Nanobody design against an ArnR1-like winged helix-turn-helix protein

The target is an ArnR1-like winged helix-turn-helix domain-containing protein from the TACK group, possibly one domain of it: MTQKRSRLEIYLDVLRAIRKGVNKPTRIMYKTNLSWKPLQEILESMTSQEIIKKIEVNKRKKYVITEKGLNVLRYFEEMMELINIEH

The starting binder is a 126-residue nanobody (VHH): QVQLQESGGGLVAAGGSLRLSCAASGNILTILATGWYRQAPGKERELVASIAVRDRTNYADSVKGRFTISRDNAKNTVYLAMASLKPEDTAVYYCAAVDLLIAAENPGSGNLIAYWGQGTQVTVSS

In silico complex, binder last:
């Protein structure tokens, strides 16, 4: 058994970083300990599902969380509190 | 949006072992939980085992101690190791998945299954 994060945990770490205002891809890579290709796949998935929105400022890509993304995080965090109560 | 492909089924003698695989592809980043269901002829589909966040697992009483569910995140694959197989384990085994985005849109629904595989036959002979 590895100590690595699951795919969902990595997905949510990226989303949490964006919620906190870490909006540039290179900063997200550092904050979440991801290489470029896995991060690009996550960001594309989040964008296509409208969890985040890609904007361009001065020819640089930035990402912002949407209301849908905030609701997804709220749901997951509430669910994890219930699981922890069960042991 | 998500495709689940089962493999590893077949014919095995009672007391034998098989390992089923469920490979996931598509928009899999938000899969919250994956499980195995089975349906024997003339019976309703029933949960066999599931694996969720932090490798939290659940098993049907009829398979506890004989079956083990596990996950390989690098291969996007969930496994069901089946040991000490009995004729009553004969069924079509289905992989099923719960999606976080769908679950978040339907908070009262609990474990609503978003995706099903096509099934793989397991036959345990006497």
């Amino acid at each position: 058994m590895t100590q690595k994060r699951s795919r969902l945990e990595i997905y949510l770490d990226v989303l949490r970083a964006i919620r906190k205002g870490v909006n540039k891809p290179t900063r997200i890579m550092y904050k979440t300990n991801l290489s470029w290709k896995p991060l690009q796949e996550i960001l594309e998935s989040m964008t296509s599902q409208e969890i985040i929105k890609k904007i361009e400022v001065n020819k640089r890509k930035k990402y912002v969380i949407t209301e849908k993304g905030l609701n997804v995080l709220r749901y997951f965090e509430e669910m994890m509190e219930l699981i922890n109560i069960e042991h | 949006q998500v495709q689940l492909q089962e493999s590893g089924g077949g014919l095995v003698a009672a007391g034998g072992s098989l390992r089923l695989s469920c490979a996931a592809s598509g928009n899999i980043l938000t899969i919250l939980a994956t499980g195995w269901y089975r349906q024997a002829p003339g019976k309703e589909r029933e949960l066999v085992a599931s694996i969720a966040v932090r490798d939290r697992t659940n098993y049907a009483d009829s398979v506890k101690g004989r079956f083990t569910i596990s996950r390989d995140n690098a291969k996007n694959t969930v496994y069901l190791a089946m040991a000490s197989l009995k004729p009553e384990d004969t069924a079509v085994y289905y992989c099923a998945a719960v999606d976080l985005l769908i679950a978040a849109e339907n908070p009262g629904s609990g474990n609503l299954i978003a995706y099903w595989g096509q099934g793989t036959q397991v036959t345990v002979s006497s």

The site is mostly helical. Target Leu8, Tyr11, Leu12, Val72, Tyr75, Phe76, Met79, Met80 and Ile83 provide a largely hydrophobic surface, accompanied by polar residues such as Arg7, Glu9, Gln49, Lys68 and Asn71. The nanobody meets it with all three CDR loops and two framework asparagines. Numbering is sequential along each chain and follows no antibody scheme.

All structures and effects on binding described here are computed predictions, not laboratory measurements. Each step swaps binder residues in the reference, the best design so far, and is compared with it. The starting nanobody is the first reference.

Step 1, Val53→Thr/Arg54→Leu in CDR2, is predicted to destabilize the complex severely. Both original residues rest against target Met80, and Arg54 also hydrogen-bonds to target Asn84. Threonine adds polarity at a hydrophobic contact and leucine cannot make that bond, so either could be responsible. The variant has no reliable pose and is dropped.

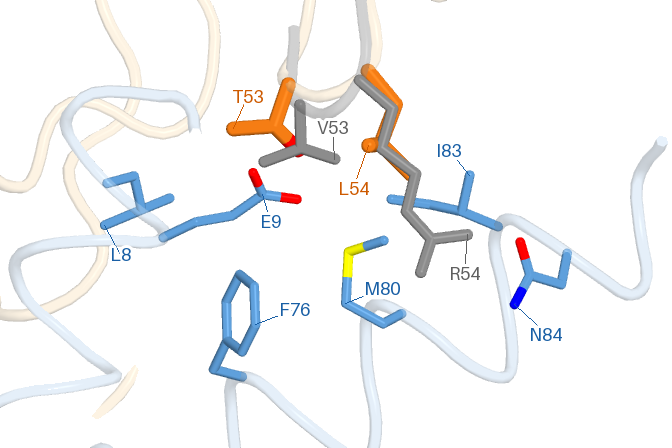
Binder Val53→Thr/Arg54→Leu, with old side chains in gray, new ones in orange, and target residues including Glu9, Met80 and Asn84 in blue. Throughout, dashed lines are the polar contacts of just the one model drawn; only those that persist from model to model count as bonds in the text.

Step 2 combines Ile28→Val in CDR1 with Ala104→Asp in CDR3, and predicted affinity decreases sharply. In the reference, Ile28 only grazes target Arg7, while Ala104 lies against target Val72 and Tyr75. A charge on that hydrophobic patch is a plausible cause, although the variant cannot be placed with confidence. Neither swap is kept.

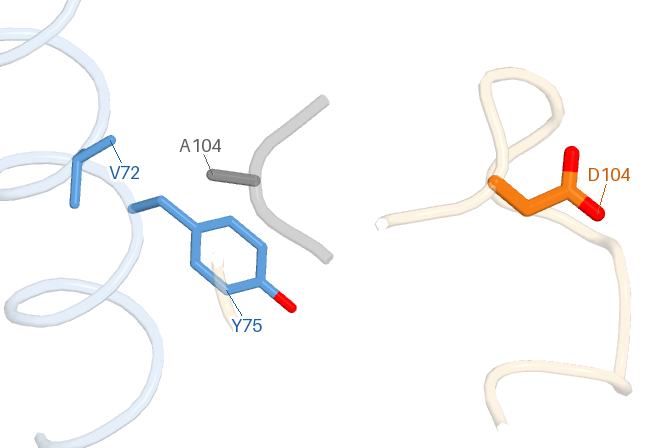
Binder Ala104→Asp, laid onto the reference pose, with target Val72 and Tyr75.

Step 3, Leu100→Phe in CDR3, is predicted to destabilize the complex greatly. Leu100 nestles among target Leu12, Val72, Tyr75 and Phe76, whereas the variant finds no dependable binding mode. Both side chains are hydrophobic, which suggests that the larger, flat ring is a poor fit for the space. Leucine stays.

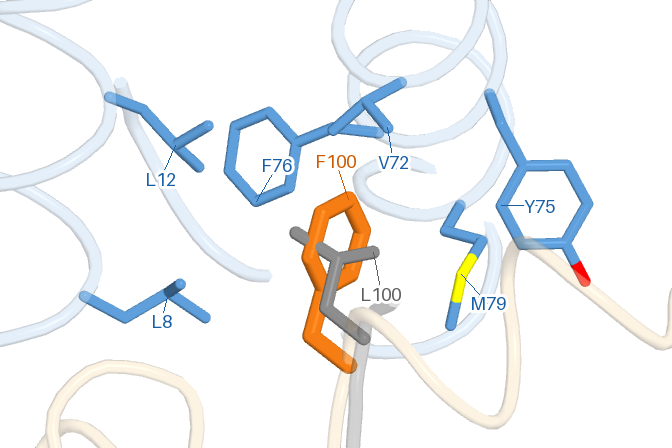
Binder Leu100→Phe among target Leu12, Val72, Tyr75 and Phe76.

In step 4, Leu32→Ile/Arg56→Tyr, predicted affinity decreases. In CDR1, Leu32 touches target Phe76 and Met79; isoleucine keeps Met79 but trades Phe76 for target Leu8, which binder Val53 now also reaches. In CDR2, Tyr56 preserves the arginine's contact with target Ile83 but loses its salt bridge to target Glu86. Either loss could matter, and the pair is set aside.

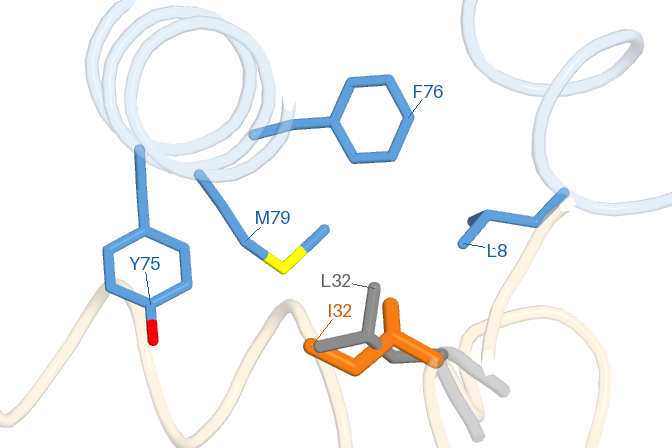
Binder Leu32→Ile with target Leu8, Tyr75, Phe76 and Met79.

Step 5, Leu101→Tyr in CDR3, brings a large decrease in predicted affinity. Leu101 fits against target Gln49, Ile51 and Val72. The longer, rigid tyrosine may be hard to accommodate there, though the variant's placement is too uncertain to show a clash. The reference is unchanged.

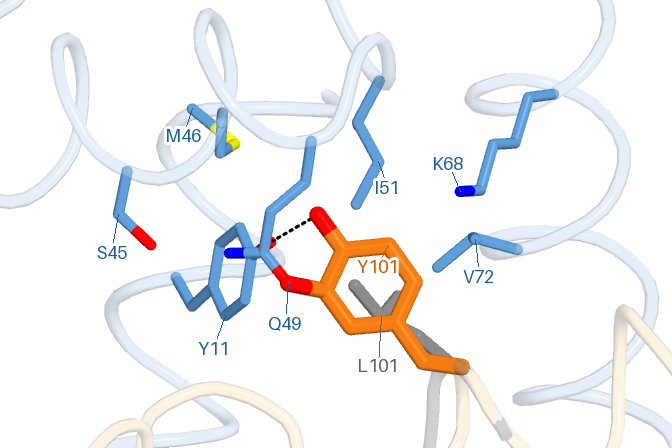
Binder Leu101→Tyr near target Gln49, Ile51, Lys68 and Val72.

Step 6 makes Leu32→Ile alone, which is predicted to destabilize the complex. The leucine's contacts with target Phe76 and Met79 give way to an uncertain pose. Isoleucine has the same size and similar hydrophobicity but branches closer to the backbone, so shape probably matters here. This swap may also account for the decrease in step 4, and it is discarded.

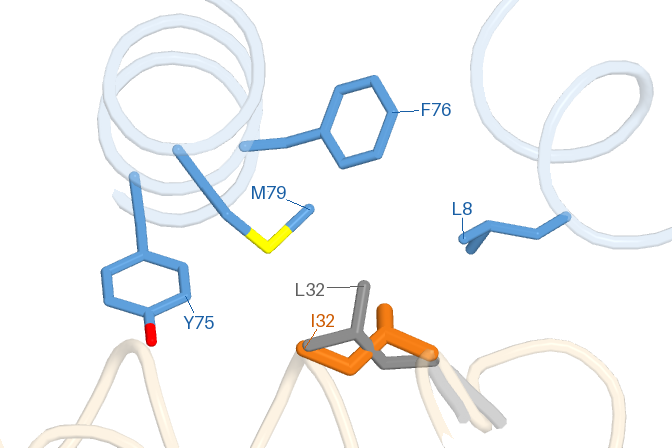
Binder Leu32→Ile beside target Leu8, Phe76 and Met79.

With Asn27→His/Leu32→Gln in step 7, both in CDR1, predicted affinity decreases steeply. Asn27 makes only glancing contact with target Gln49, so the likelier cause is the polar amide replacing leucine beside target Phe76 and Met79. The swaps are not separated, no trustworthy pose emerges, and neither is retained.

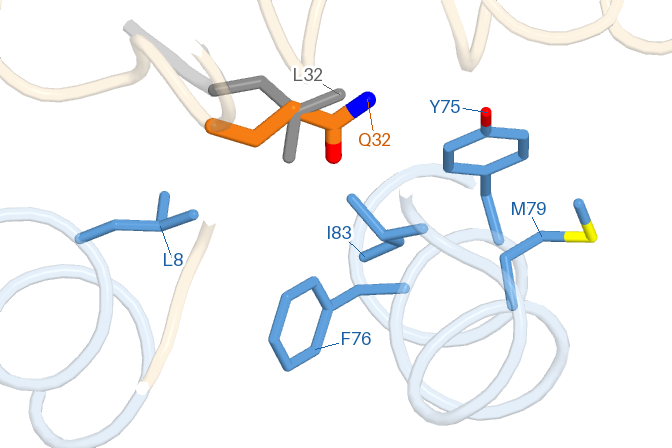
Binder Leu32→Gln with target Leu8, Phe76, Met79 and Ile83.

Step 8, Ala104→Asp alone, is predicted to destabilize the complex strongly. A carboxylate replaces the methyl group facing target Val72 and Tyr75, and the binding mode is again unresolved. The cost may come from stripping water off a charge next to nonpolar groups. This swap is enough to explain step 2 and is rejected.

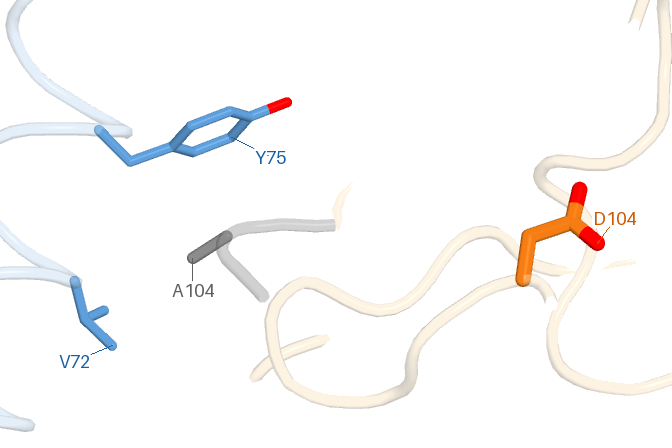
Binder Ala104→Asp, superimposed on the reference pose, beside target Val72 and Tyr75.

In step 9, Ala104→Gly, predicted affinity decreases greatly. Glycine has no side chain to offer target Val72 and Tyr75, and it can also loosen the loop. Without a reliable pose, the two effects cannot be distinguished. Together with step 8, this suggests that the position needs some nonpolar surface. The swap is dropped.

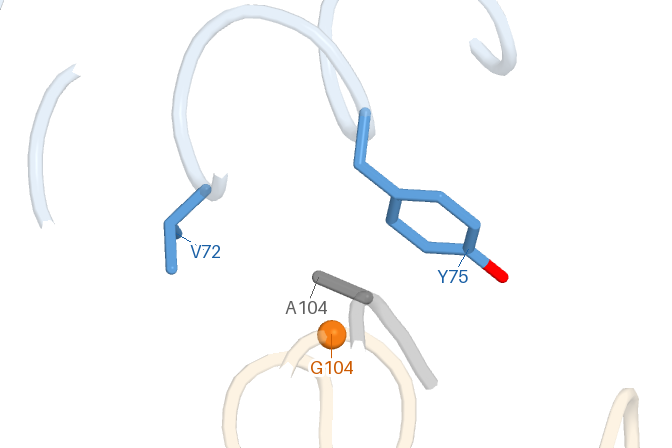
Binder Ala104→Gly with target Val72 and Tyr75.

Step 10, Arg54→Ser, is predicted to destabilize the complex severely. Serine is probably too short to replace the arginine's contacts with target Met80 and Asn84, and no accompanying swap makes up for them. The variant cannot be positioned reliably, and the reference stands.

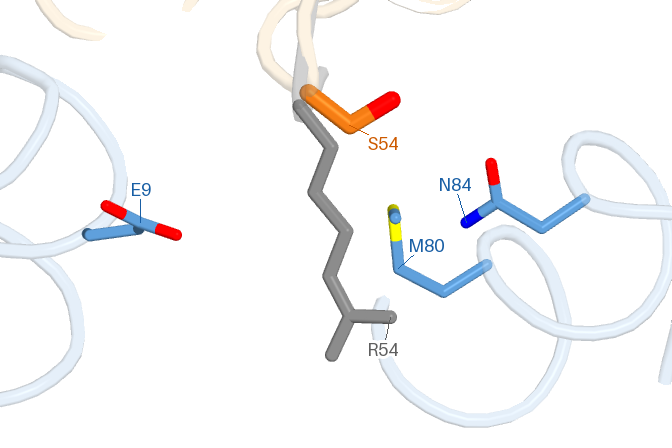
Binder Arg54→Ser with target Glu9, Met80 and Asn84.

Step 11 introduces Leu32→Asn/Val53→Trp, and predicted affinity decreases sharply. The first swap puts a short polar group where leucine meets target Phe76 and Met79, and the second puts a bulky ring where valine meets target Met80. Lost hydrophobic contact and crowding are both plausible, but the new contacts are uncertain. Both swaps are discarded.

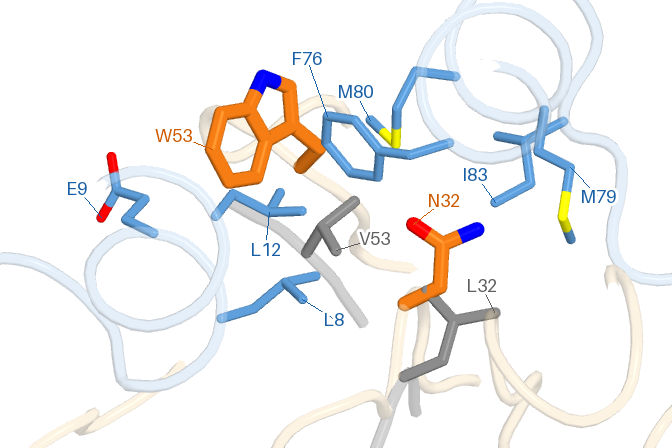
Binder Leu32→Asn/Val53→Trp with target Leu8, Phe76, Met79 and Met80.

Step 12, Ala103→Trp in CDR3, is predicted to destabilize the complex greatly. Ala103 sits directly against target Tyr75. Although aromatic rings can pack well together, there may be too little room for an indole here. The variant yields no convincing pose, so alanine remains.

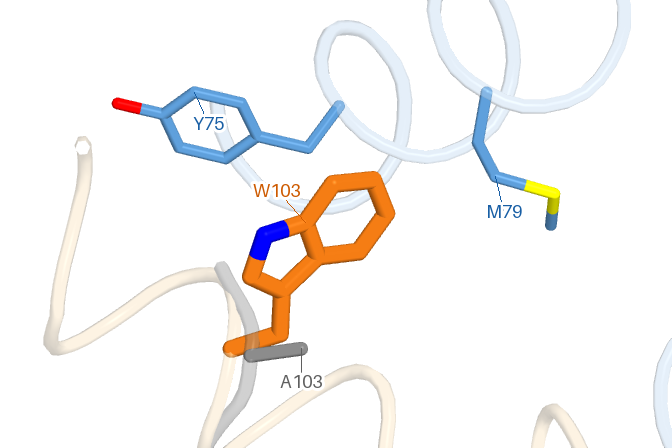
Binder Ala103→Trp beside target Tyr75 and Met79.

For Leu32→Arg/Arg56→His in step 13, predicted affinity decreases steeply. Arginine brings a charge to the position facing target Phe76 and Met79, while histidine replaces a residue that reaches target Ile83 and Glu86. The pose is uncertain, but the earlier swaps at binder position 32 make it the main suspect. The pair is not kept.

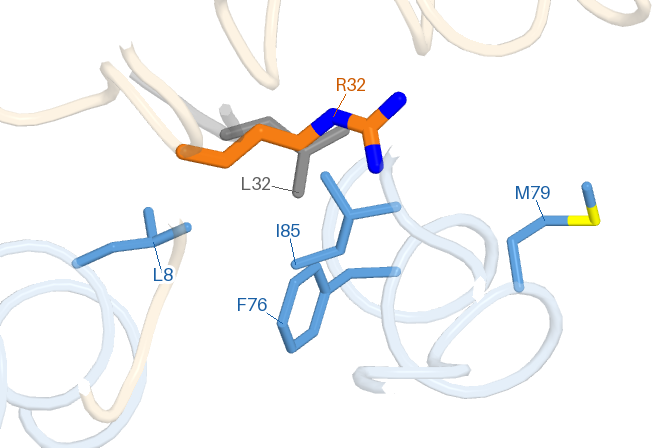
Binder Leu32→Arg with target Leu8, Phe76, Met79 and Ile85.

Step 14, Arg56→His/Pro107→Arg, is predicted to stabilize the complex. His56 gives up the contacts with target Ile83 and Glu86 and forms no lasting replacement. In CDR3, Arg107 lies against target Tyr75, which proline only brushes, and arginine's long chain and flat, charged tip generally suit an aromatic neighbour. Binder Ile28 and Leu32 also gain packing against target Arg7 and Leu8, respectively. Neither swap can be credited alone, but the salt bridge appears dispensable in this combination. Both enter the new reference.

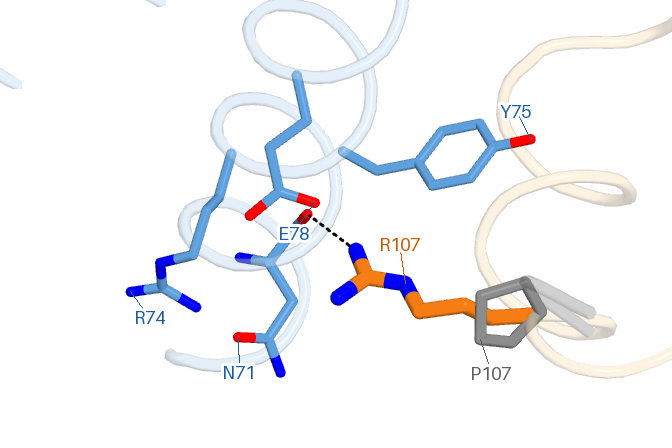
Binder Pro107→Arg with target Asn71, Arg74, Tyr75 and Glu78.

In step 15, Ile28→Leu/Ala103→Asp, predicted affinity decreases. Leu28 retains little of the isoleucine's contact with target Arg7. Asp103 stays against target Tyr75 and adds a hydrogen bond to it. That bond apparently does not repay the lost packing, the cost of partly burying a charge, or both. Neither swap is carried forward.

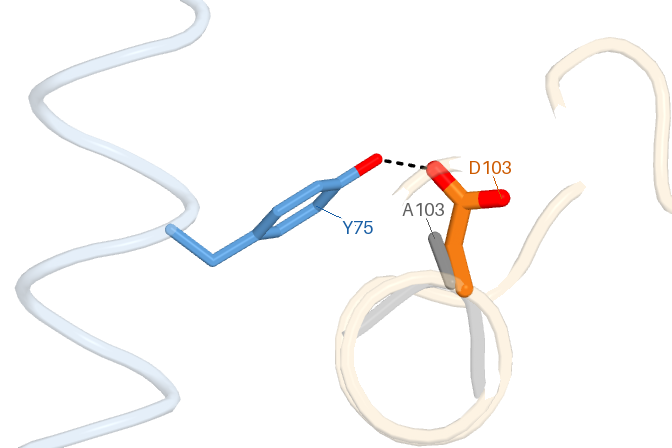
Binder Ala103→Asp beside target Tyr75.

Step 16, Arg54→Asn/Arg107→Tyr, is predicted to destabilize the complex strongly. In the current reference, Arg54 forms a salt bridge with target Glu9, and Arg107 leans on target Tyr75. Neutral asparagine cannot keep the bridge, and tyrosine may not reproduce the flexible arginine's fit. With no dependable pose, the cause remains open, and both swaps are dropped.

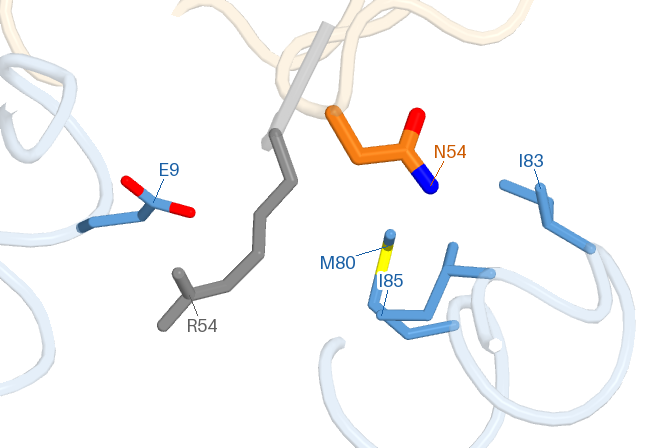
Binder Arg54→Asn with target Glu9, Met80, Ile83 and Ile85.

Step 17, Ala104→Tyr, brings a large increase in predicted affinity. Tyrosine keeps the contacts with target Val72 and Tyr75 and extends to target Asn71. Its ring likely supplies the nonpolar surface that glycine and aspartate lack, and more of it than alanine. Elsewhere, binder Leu29 gains a hydrogen bond between its backbone and that of target Leu8, binder Thr30 packs against the same leucine, and framework Asn73 meets target Ser6. Binder Leu101 loses contact with target Ile51. These shifts suggest that the wider interface resettles, and the variant becomes the reference.

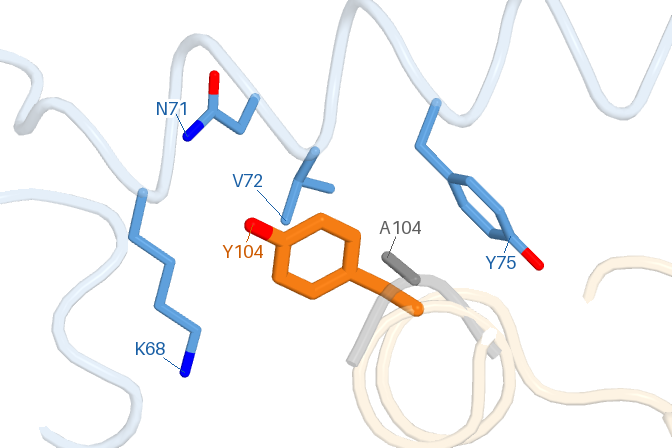
Binder Ala104→Tyr with target Lys68, Asn71, Val72 and Tyr75.

Step 18, Ala52→Ile/Arg54→Gly in CDR2, is predicted to stabilize the complex. Ala52 has no persistent target contact, whereas isoleucine reaches the hydrophobic side chains of target Met80 and Ile83. Arg54 by now only skims target Glu9, as does the glycine replacing it. Losing the arginine may therefore cost less than in steps 1, 10 and 16, where it makes firmer contacts, and the new packing may compensate. The separate contributions are unknown, and both swaps are kept.

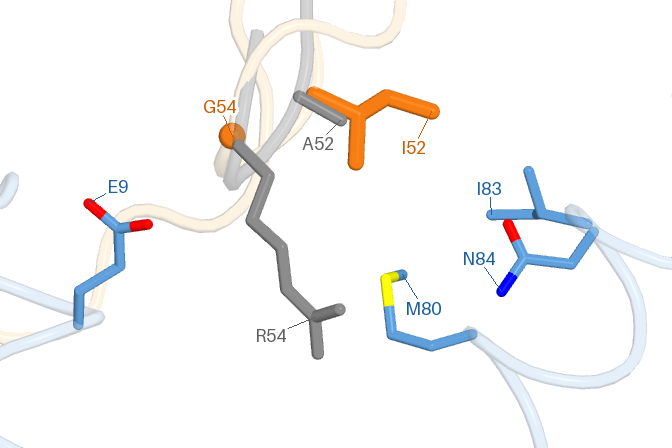
Binder Ala52→Ile/Arg54→Gly with target Glu9, Met80, Ile83 and Asn84.

The best design overall carries Ala52→Ile/Arg54→Gly/Arg56→His/Ala104→Tyr/Pro107→Arg. Its predicted affinity is far higher than that of the starting nanobody, and its interface is modelled with confidence.

Its sequence is: QVQLQESGGGLVAAGGSLRLSCAASGNILTILATGWYRQAPGKERELVASIIVGDHTNYADSVKGRFTISRDNAKNTVYLAMASLKPEDTAVYYCAAVDLLIAYENRGSGNLIAYWGQGTQVTVSS

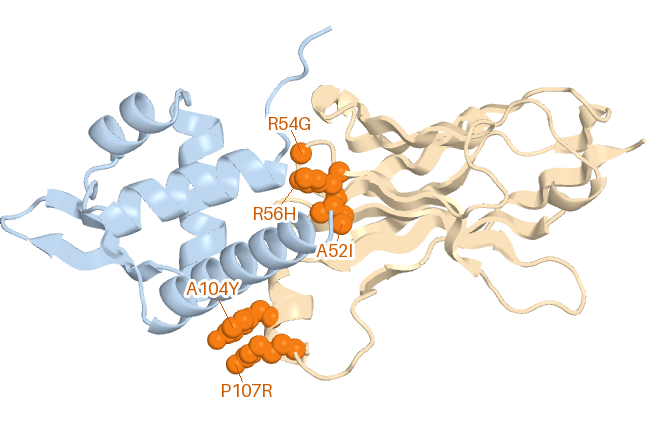
The whole final complex, with the target in pale blue, the binder in pale orange, and side chains that differ from the start as orange spheres.

Against this target, the predictions favor closely fitted hydrophobic contacts from all three loops. In CDR3, that means Leu100 against target Leu8, Val72, Tyr75 and Phe76, and Leu101 against target Gln49 and Val72. Target Tyr75 is also flanked by the binder's small Ala103, aromatic Tyr104 and long Arg107, with Tyr104 the only gain traced to a single swap. In CDR1, leucine is favored at position 32, facing target Leu8, Phe76 and Met79, while binder residues 28 to 30 cover target Arg7, Leu8, Tyr11 and Ile42. In CDR2, aliphatic Ile52 and Val53 share target Met80.

The modelled polar contacts include binder Glu105 with target Lys68, binder Asn76 with target Arg7, and binder Asn73 with target Gln3 and Lys4, though none of these binder positions is varied.

The predictions disfavor the aromatic replacements tried at binder positions 100, 101 and 103, aspartate or glycine at 104, and every variant tried that replaces Leu32, even with isoleucine. They tolerate losing binder Arg54 only in the design where its contact has already faded and Ile52 arrives with it. Added bulk is favored where it appears to reach unused target surface, and disfavored where a side chain already seems to fit closely.